Substitutions in a minibinder against a mycobacterial TnsA-like endonuclease subunit

The target, a TnsA-like heteromeric transposase endonuclease subunit from Mycobacteriaceae: MTSRTSTKVRSVDEPAAELWWFVRFHDGDVIEWCWRDSGAPPLDELAAIRTPRSSSRNRHIPVSAYSMTNAAVLHLESGLEHDLLRRLDRDPTIRRMVAQPLRLQWTGTEPASHTLDLLTVDDSGAVTVWDVRALDEQDDDFRAKSRVTRDACGIAGWRYEVFSGLDIIERMNLLWLHGFRRRPPWADRYEDAIRTMASAGKVTLAALFGADDGSEEVKPVVWHLLWAGDLCADMNAPWTPHTEVTLGSGVRHD

The starting 85-residue minibinder: MSEEELDKLADYVLEMIVFMLSTDPSGFFGDFFRLFFNFDDDDDDDDDYSEDYRALAKRVKEKLLNNPVFKTEAFKAVFSKMYDD

Predicted starting complex, target first:
């Protein structure tokens, strides 16, 4: 029986003898994680390895944001991380997100450590690590950290992505949809009719909104279904009454 | 971004805003609103955004404030209260 209360974990990785992993579980202390002995850490038990702090020396103000995916607040370190959260939170294939999921530390090069920004687990169990950095802040130090992080993720069997921001049109559409992320209580009354209209092909937003019986209940349902991916529209184009809407891939894991 | 490209994109954004407000204005006053109207304090979260984003937001705000729907007495009262408070 392995004990999860132990705080003493030895450095482990001998092709990565120059690379150490640090994690935090629940409200425990930060510990070294031994991949050789234990394999991947239990992702459902990871907690943020640090609490974001505001200071006069930071360029970015921390953000606390509720995640629909996690049904919990995440504590993010920047507005750019918040944008990533908004994009991922509507992705129906993602089951869990962990902010600041772990820290890497290594020798031989500078910089010598990096706290990862976000980790996601999808419905197949696939893991993606996300580092978040604006393009104009991706200097040589960032590139060095990113290279080490990408290599470490490759060894772990994890995907690695760098998020550098959203195009302005996608961001505006996403910010609009974010206001509709909660399913309206009356949605069941309208969803089948909306989905039937969308399945007929060449339906527009105006046509869907025109199904409203004067109650003003249909419009929030259409927007929510777009947020959820049950309906799809081009996130990279401005939306107008003529915007075409299609039925999404359809199966959410209920 | 050229001034012509900026102005054209701002027109598209304005059309999108007007459309979205006509369907459900309640969403306008959340995070979407902050993109266009809440820059007065040099919010440090805006440091993540490029100069193009700031120029676009400024241009959209100018076009929006000159749109007839935003010249109504009701909107002027809300805008003045936000400005004065």
């Amino acid at each position: 029986m392995t004990s999860r209360t132990s705080t003493k974990v030895r450095s482990v990785d001998e092709p990565a003898a120059e690379l150490w992993w640090f994690v935090r579980f629940h409200d425990g202390d930060v510990i070294e994680w031994c991949w050789r002995d234990s394999g991947a850490p239990p992702l459902d038990e990871l907690a943020a390895i640090r609490t974001p702090r505001s200071s006069s020396r930071n360029r970015h103000i921390p953000v606390s944001a509720y995640s629909m995916t996690n049904a919990a607040v995440l504590h993010l370190e920047s507005g750019l991380e918040h944008d990533l959260l908004r994009r991922l939170d509507r992705d129906p294939t993602i089951r869990r997100m962990v902010a600041q999921p772990l820290r890497l530390q290594w020798t031989g090069t500078e910089p010598a450590s990096h706290t990862l920004d976000l980790l996601t687990v999808d419905d197949s169990g696939a893991v993606t690590v996300w580092d978040v950095r604006a393009l104009d802040e991706q200097d040589d130090d960032f590139r060095a950290k990113s290279r080490v992080t990408r290599d470490a993720c490759g060894i772990a069997g994890w995907r690695y992505e760098v998020f550098s921001g959203l195009d302005i049109i996608e961001r505006m559409n996403l910010l609009w949809l974010h206001g509709f992320r909660r399913r309206p209580p009356w949605a069941d009354r309208y969803e089948d009719a909306i989905r039937t209209m969308a399945s007929a092909g060449k339906v527009t937003l105006a046509a869907l909104f025109g199904a409203d019986d004067g109650s003003e209940e249909v419009k929030p349902v259409v927007w929510h279904l777009l947020w959820a991916g049950d309906l799809c529209a081009d996130m990279n184009a401005p939306w107008t009454p003529h915007t075409e809407v299609t039925l999404g891939s359809g199966v959410r894991h209920d | 971004m050229s001034e012509e490209e900026l102005d054209k994109l701002a027109d598209y954004v304005l059309e999108m805003i007007v459309f979205m407000l006509s369907t459900d204005p309640s969403g306008f006053f959340g995070d979407f609103f902050r993109l266009f109207f809440n820059f007065d304090d040099d919010d440090d979260d805006d440091d993540d955004y490029s100069e193009d984003y700031r120029a676009l937001a400024k241009r959209v705000k100018e076009k929006l404030l000159n749109n007839p729907v935003f010249k109504t007495e009701a909107f002027k009262a809300v805008f003045s209260k936000m400005y004065d408070d």

The site centred on a helical stretch of the target bearing Ile168, Arg171, Met172, Leu175 and Trp176. Beside it lay a hydrophobic patch formed by Leu205, Phe209, Trp223 and the loop from Pro238 to Pro241. The binder's first two helices covered these surfaces, while its acidic loop reached toward the target's His60 and Leu80. All structures and binding effects here were model predictions, not experimental findings.

In round 1, V13Y, T23F and Y53I were predicted to underperform the baseline, the best design so far and initially the starting one. The binder's position shifted. Its Thr23 had packed against the target's Phe209 and Trp223, hydrogen bonding to the latter, whereas phenylalanine met Pro220 instead. Isoleucine at 53 kept the target's Ile168 but lost Arg171. Tyrosine at 13 added a hydrogen bond to the target's Met172 backbone, apparently too little to compensate.

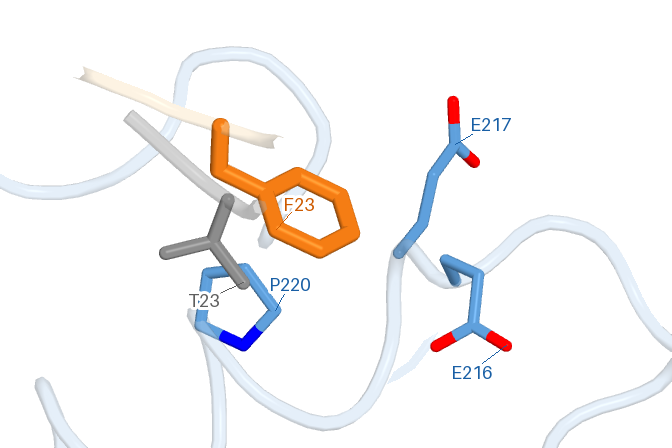
T23F near the target's Glu216, Glu217 and Pro220, with the old binder laid onto the new pose, the old side chain gray, the new one orange and target residues blue. Throughout, dashed lines are the polar contacts of just the one model drawn; some don't hold up in repeat predictions, and the text doesn't count them.

In round 2, M16Q, Y49L and K81E left the design a stronger predicted binder and were carried forward. In the first helix, glutamine preserved methionine's packing on the target's Met172 and Pro238 and added hydrogen bonds to Asn173 and the Trp239 backbone. An amide suits a spot that offers polar partners among hydrophobic ones, so this was a plausible, though not isolated, source of the gain. Leucine at 49 still packed on the target's Arg171 without tyrosine's hydrogen bond, and position 81 had no steady contact. The gain came despite the binder's Asp31 losing its salt bridge to the target's Arg86.

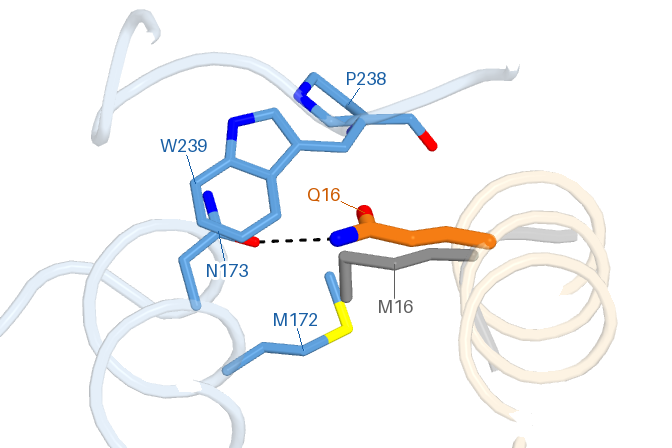
M16Q with the target's Met172, Asn173, Pro238 and Trp239.

In round 3, the computed effect of Y12W, F19Y and D31V was strongly detrimental, and no reliable complex emerged. The binder's Tyr12 had rested on the target's Pro238, and Phe19 had sat among Leu205, Phe209 and the Trp239 loop. A hydroxyl could be costly in such hydrophobic surroundings, although the other substitutions may have contributed.

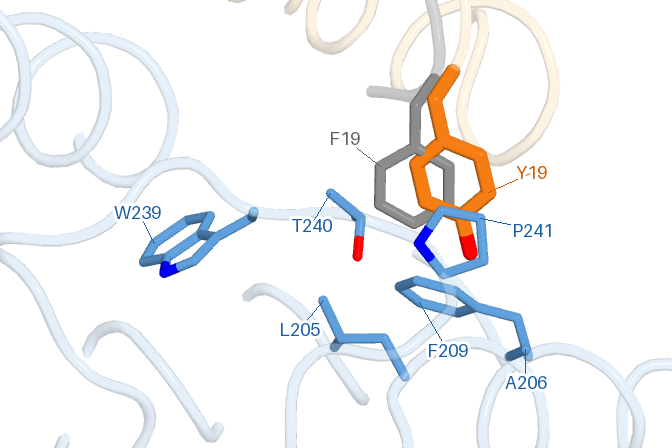
F19Y laid onto the earlier pose, with the target's Leu205, Ala206, Phe209, Trp239, Thr240 and Pro241.

After G27N in round 4, the binder showed a predicted gain in affinity and became the baseline. Glycine, early in the second helix, had made no lasting contact. Asparagine packed on the target's Trp176 and Phe180 and hydrogen bonded to the Trp176 backbone, suggesting that a small polar side chain filled unused space. Elsewhere, the binder's Ile17 reached the target's Met172, and its Thr23 lost the hydrogen bond to Trp223.

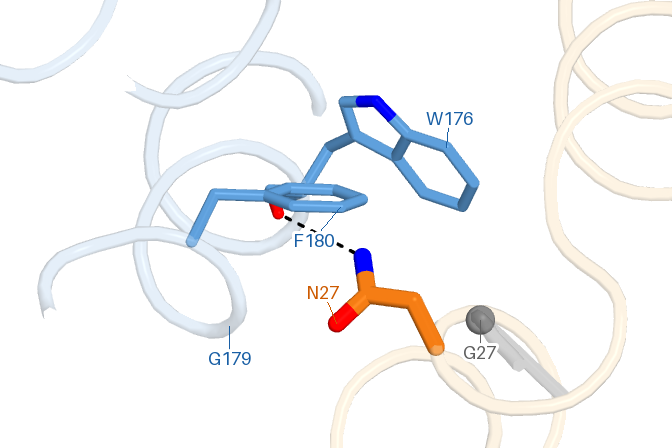
G27N with the target's Trp176, Gly179 and Phe180.

Against that baseline, round 5's M20E, D24P and D47Q were expected to lose heavily on binding, and the binder could not be placed with confidence. Its Met20 had lain on the target's Met172 and Trp176, probably a poor setting for a charge. Proline may have distorted the loop where the binder's Asp24 met the target's Trp176 and Phe180. Any benefit from removing the charge at 47, near the target's Glu137, was hidden.

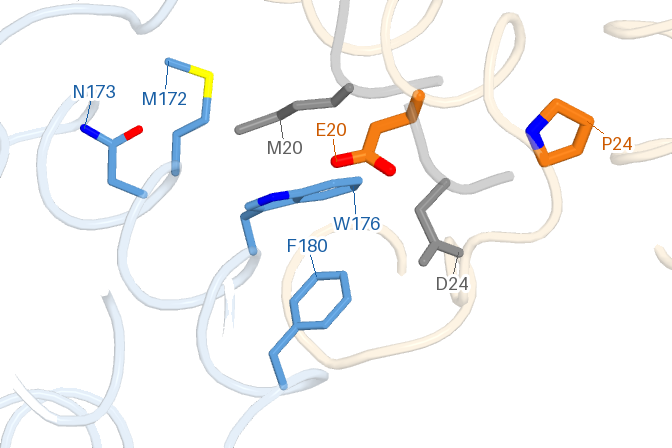
M20E and D24P laid onto the earlier pose, with the target's Met172, Asn173, Trp176 and Phe180.

In round 6, F28I fell short of the baseline in predicted binding. Phenylalanine in the second helix had packed on the target's Trp176, and the shorter isoleucine apparently could not reach it. The binder's Phe19 also lost touch with the target's Trp223, and its Ile17 and Met20 with Met172.

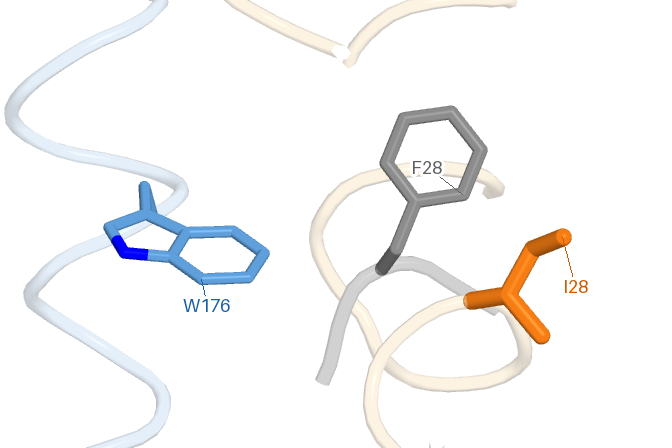
F28I with the target's Trp176.

In round 7, Q16R, D48N and Y53W left a weaker predicted binder. Arginine at 16 retained the hydrogen bond to the target's Asn173 but lost both the packing and the backbone bond with Trp239. Asparagine at 48 gave up aspartate's bond to the target's Gly79 backbone, and tryptophan at 53 gave up tyrosine's bond to Arg171. Each kept some packing while shedding a polar link, which may explain the decline.

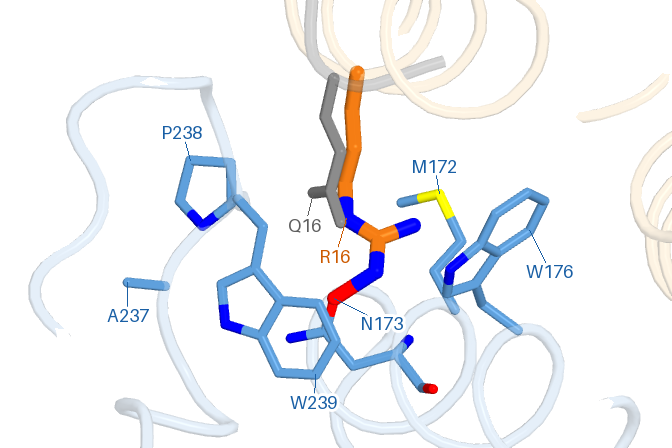
Q16R with the target's Met172, Asn173, Trp176, Ala237, Pro238 and Trp239.

In round 8, the modelled effect of N27I was severely detrimental. Isoleucine still packed on the target's Trp176 and Phe180 but could not make the backbone hydrogen bond, and the binder's Asp24 lost contact with Trp176. Glycine had lacked that bond too, so the size of the drop may also reflect the awkwardness of a beta-branched side chain at this point in the helix.

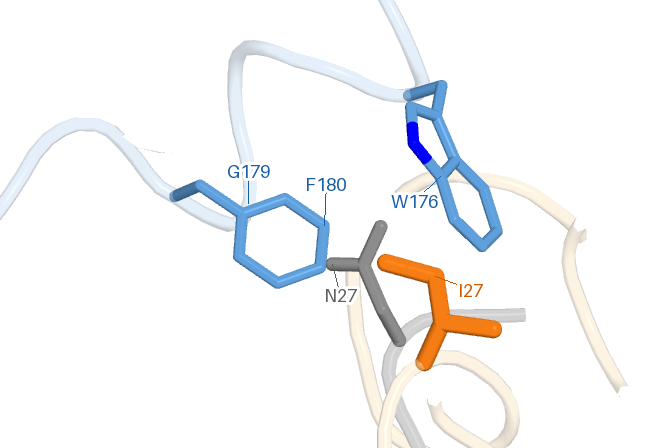
N27I with the target's Trp176, Gly179 and Phe180.

After E15A, F32W and L35Y in round 9, predicted affinity fell below the baseline. Alanine at 15 lost only a marginal contact with the target's Thr240. In the second helix, tryptophan at 32 kept the packing on the target's Met172, Leu175 and Trp176 and added a bond to the Met172 backbone, while tyrosine at 35 kept leucine's contacts. The binder's Ile17 and Met20 came away from the target's Met172, but the contacts did not clearly explain the loss.

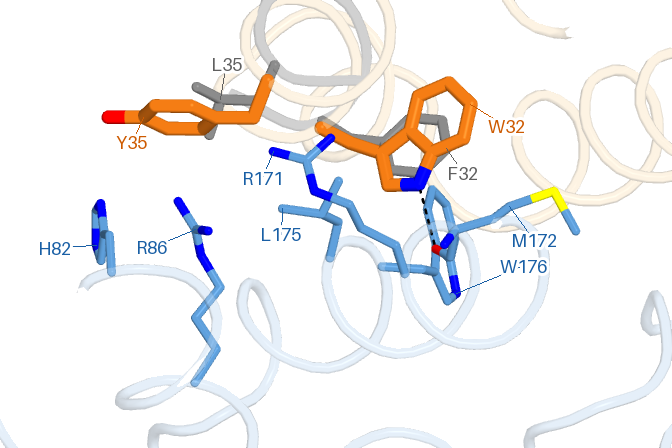
F32W and L35Y with the target's His82, Arg86, Arg171, Met172, Leu175 and Trp176.

Against the baseline, round 10's F19M, N27F and F32L were predicted to lose by a wide margin, with no dependable binding geometry. They removed the aromatic rings facing the hydrophobic patch and the target's Met172 helix, along with the amide that bonded to its Trp176 backbone. Any of these losses could have been responsible.

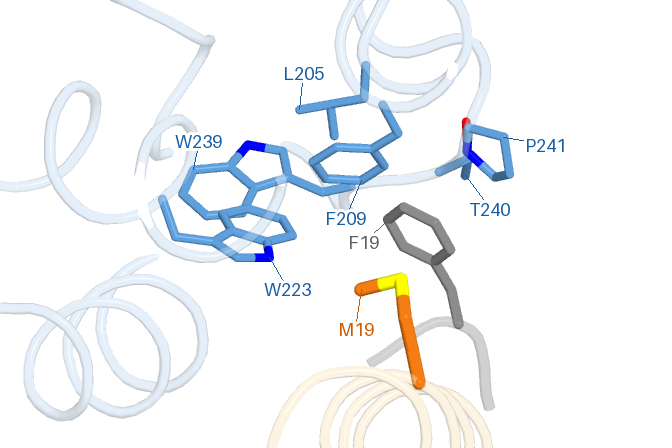
F19M with the target's Leu205, Phe209, Trp223, Trp239, Thr240 and Pro241.

In round 11, L35V, L49K and Y53D underperformed the baseline in the model. All three positions lost their hold on the target's Arg171: the backbone hydrogen bond from 35, the packing from 49, and both packing and bonding from 53. Aspartate at 53 only grazed the target's Leu166 and Ile168 and formed no salt bridge. The arginine seemed better served by side chains that could lie against it.

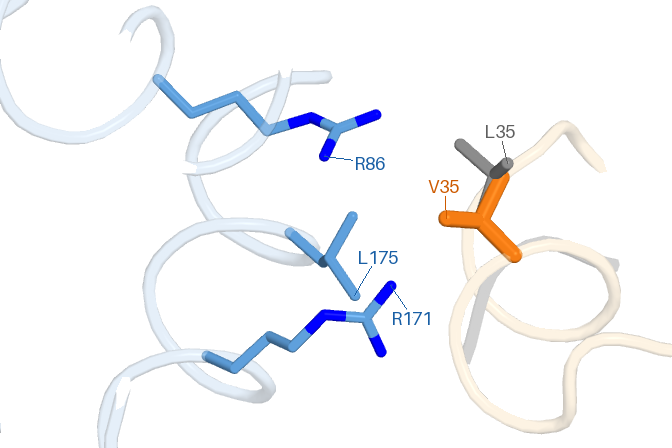
L35V with the target's Arg86, Arg171 and Leu175.

In round 12, E15L left an about equally good predicted binder and was not kept. Glutamate had only brushed the target's Thr240, and leucine found no steady partner. The binder's Ile17 and Met20 again lost the target's Met172, so those lapses alone probably did not explain the earlier declines.

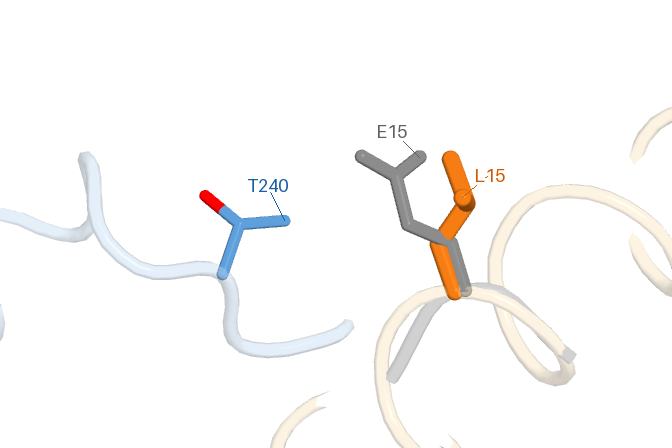
E15L with the target's Thr240.

In round 13, the predicted effect of F19L, F36L and Y53N was sharply unfavorable, and the model found no convincing placement. The binder's Phe19 had filled the hydrophobic patch, Phe36 had spanned the target's Ile168, Met172 and Leu175, and Tyr53 had covered Ile168 and Arg171. Shrinking all these rings probably removed too much packing surface.

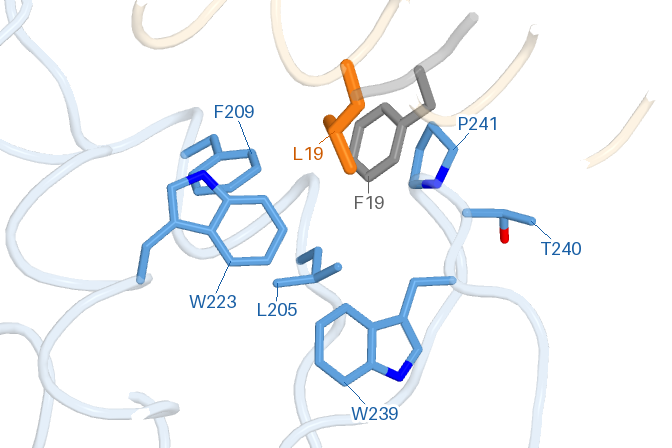
F19L with the target's Leu205, Phe209, Trp223, Trp239, Thr240 and Pro241.

After V13I, L21F and D44E in round 14, the binder gained predicted affinity and became the new baseline. Valine at 13 had reached only the target's Met172, while isoleucine, one carbon larger, also met Ile168 and Ile169. Phenylalanine at 21 skimmed the target's Trp176, and glutamate at 44 dropped a faint contact with Arg59. The binder's Thr23 regained its bond to the target's Trp223. Fuller packing at 13 was the likeliest explanation, though it was not tested alone.

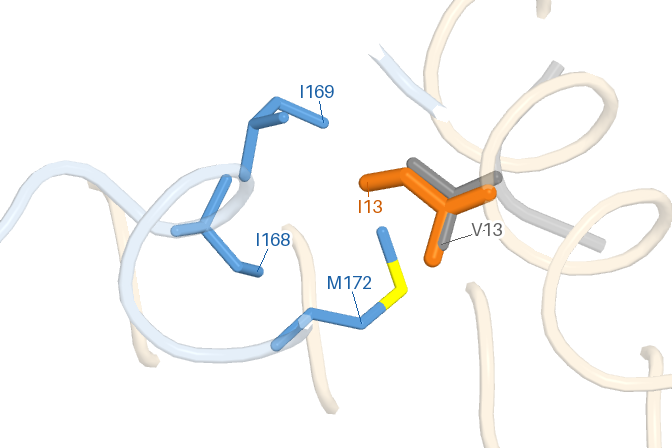
V13I with the target's Ile168, Ile169 and Met172.

Against this baseline, round 15's M20D, D48A and E51K were expected to lose badly, and no credible complex formed in the model. Aspartate put a charge where the binder's Met20 had packed on the target's Met172 and Trp176. Alanine removed the side chain of the binder's Asp48, a residue that had hydrogen bonded to the target's His60 and Gly79 backbone. Position 51 had had no steady contact.

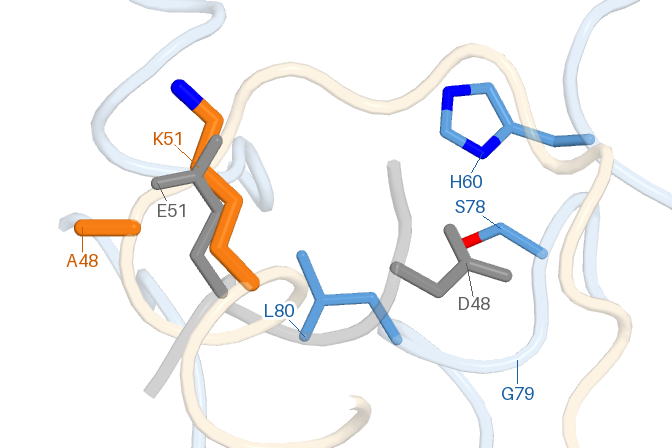
D48A and E51K laid onto the earlier pose, with the target's His60, Ser78, Gly79 and Leu80.

In round 16, N27H, F32S and Y53K fell far short of the baseline in predicted binding. Histidine at 27 bonded to the target's Gly179 backbone instead of Trp176. Serine at 32 bonded to the target's Leu175 backbone but lost Met172 and Trp176, which the binder's Phe33 now contacted. Lysine at 53 traded the target's Arg171 for Asp167 and the Leu166 backbone. New hydrogen bonds apparently did not make up for the original aromatic packing.

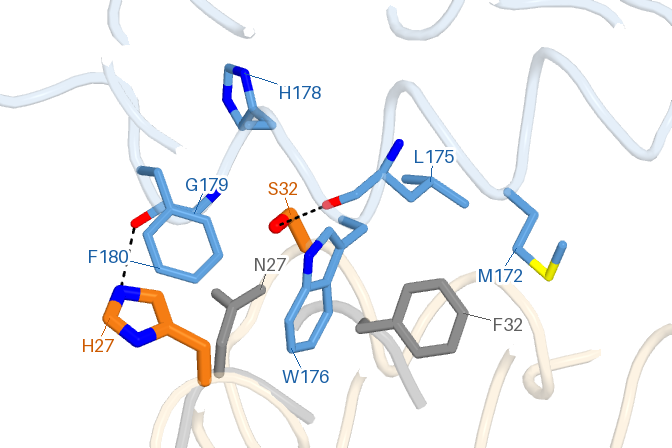
N27H and F32S with the target's Met172, Leu175, Trp176, His178, Gly179 and Phe180.

In round 17, M20D, D45L and D48A left a far weaker predicted binder with no well-defined position on the target. The binder's Asp45 had only grazed the target's Arg59. The repeat of round 15's outcome pointed to the shared substitutions at 20 and 48 without separating them, although round 5 had also gone poorly with an acid at 20.

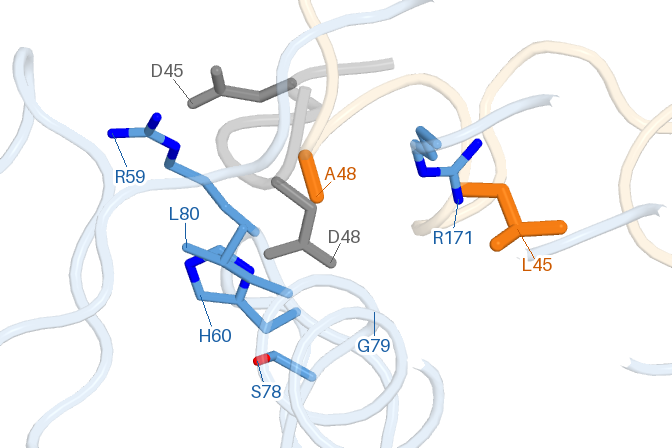
D48A and D45L with the target's Arg59, His60, Ser78, Gly79, Leu80 and Arg171.

In round 18, the computed effect of I13W, T23D and F32K was strongly detrimental, again without a trustworthy complex. Tryptophan may have been too bulky for the space by the target's Ile168, Ile169 and Met172. The other substitutions introduced charges at positions that had faced its Phe209 and Trp223, and its Met172, Leu175 and Trp176, all largely nonpolar surfaces.

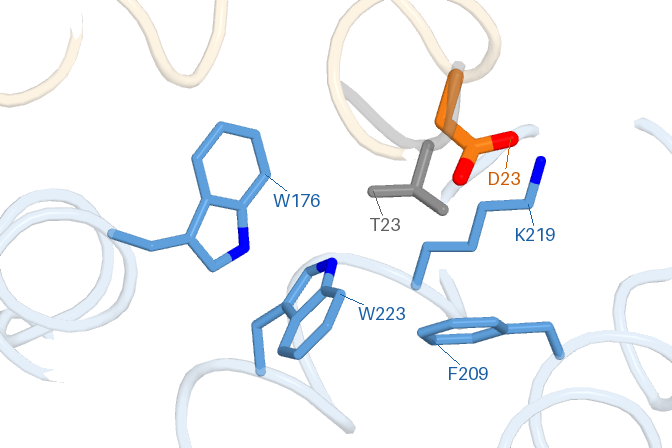
T23D laid onto the earlier pose, with the target's Trp176, Phe209, Lys219 and Trp223.

The best design was that of round 14, carrying V13I, M16Q, L21F, G27N, D44E, Y49L and K81E. It was predicted to bind far better than the starting design, with a confidently modelled interface.

Its sequence: MSEEELDKLADYILEQIVFMFSTDPSNFFGDFFRLFFNFDDDDEDDDDLSEDYRALAKRVKEKLLNNPVFKTEAFKAVFSEMYDD

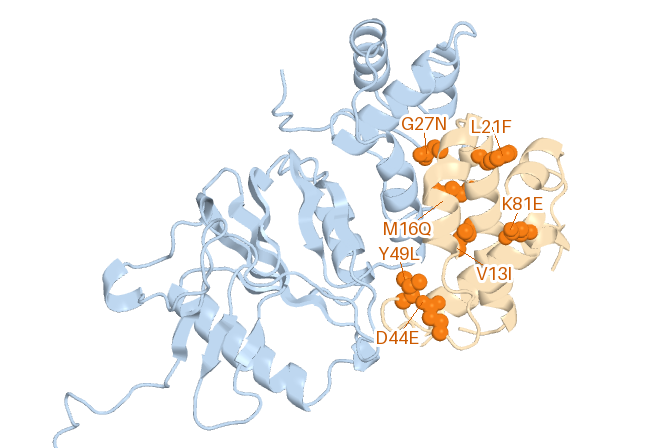
The whole final complex, with the target pale blue, the binder pale orange and the side chains that differ from the start as orange spheres.

Overall, the predictions favored close hydrophobic coverage of the target's helix from Ile168 to Trp176, supplied by the binder's Ile13, Met20, Phe32, Leu35 and Phe36. They also favored the binder's Phe19 in the patch around the target's Phe209 and Trp223, with the small Thr23 beside it, and Leu49 and Tyr53 against the target's Arg171. Polar side chains suited places with specific partners: the binder's Gln16 at the target's Asn173 and Trp239, Asn27 at the Trp176 backbone, and Asp48 near His60 and Gly79. Position 15 appeared tolerant.

The predictions disfavored isoleucine at binder positions 27 and 28, both tested singly. With less certainty, since the substitutions came in groups, they also disfavored charges at 20, 23 and 32, large rings at 13, and replacement of Phe19, Phe32 or Tyr53. Added hydrogen bonds accompanied predicted gains where the surrounding packing was preserved.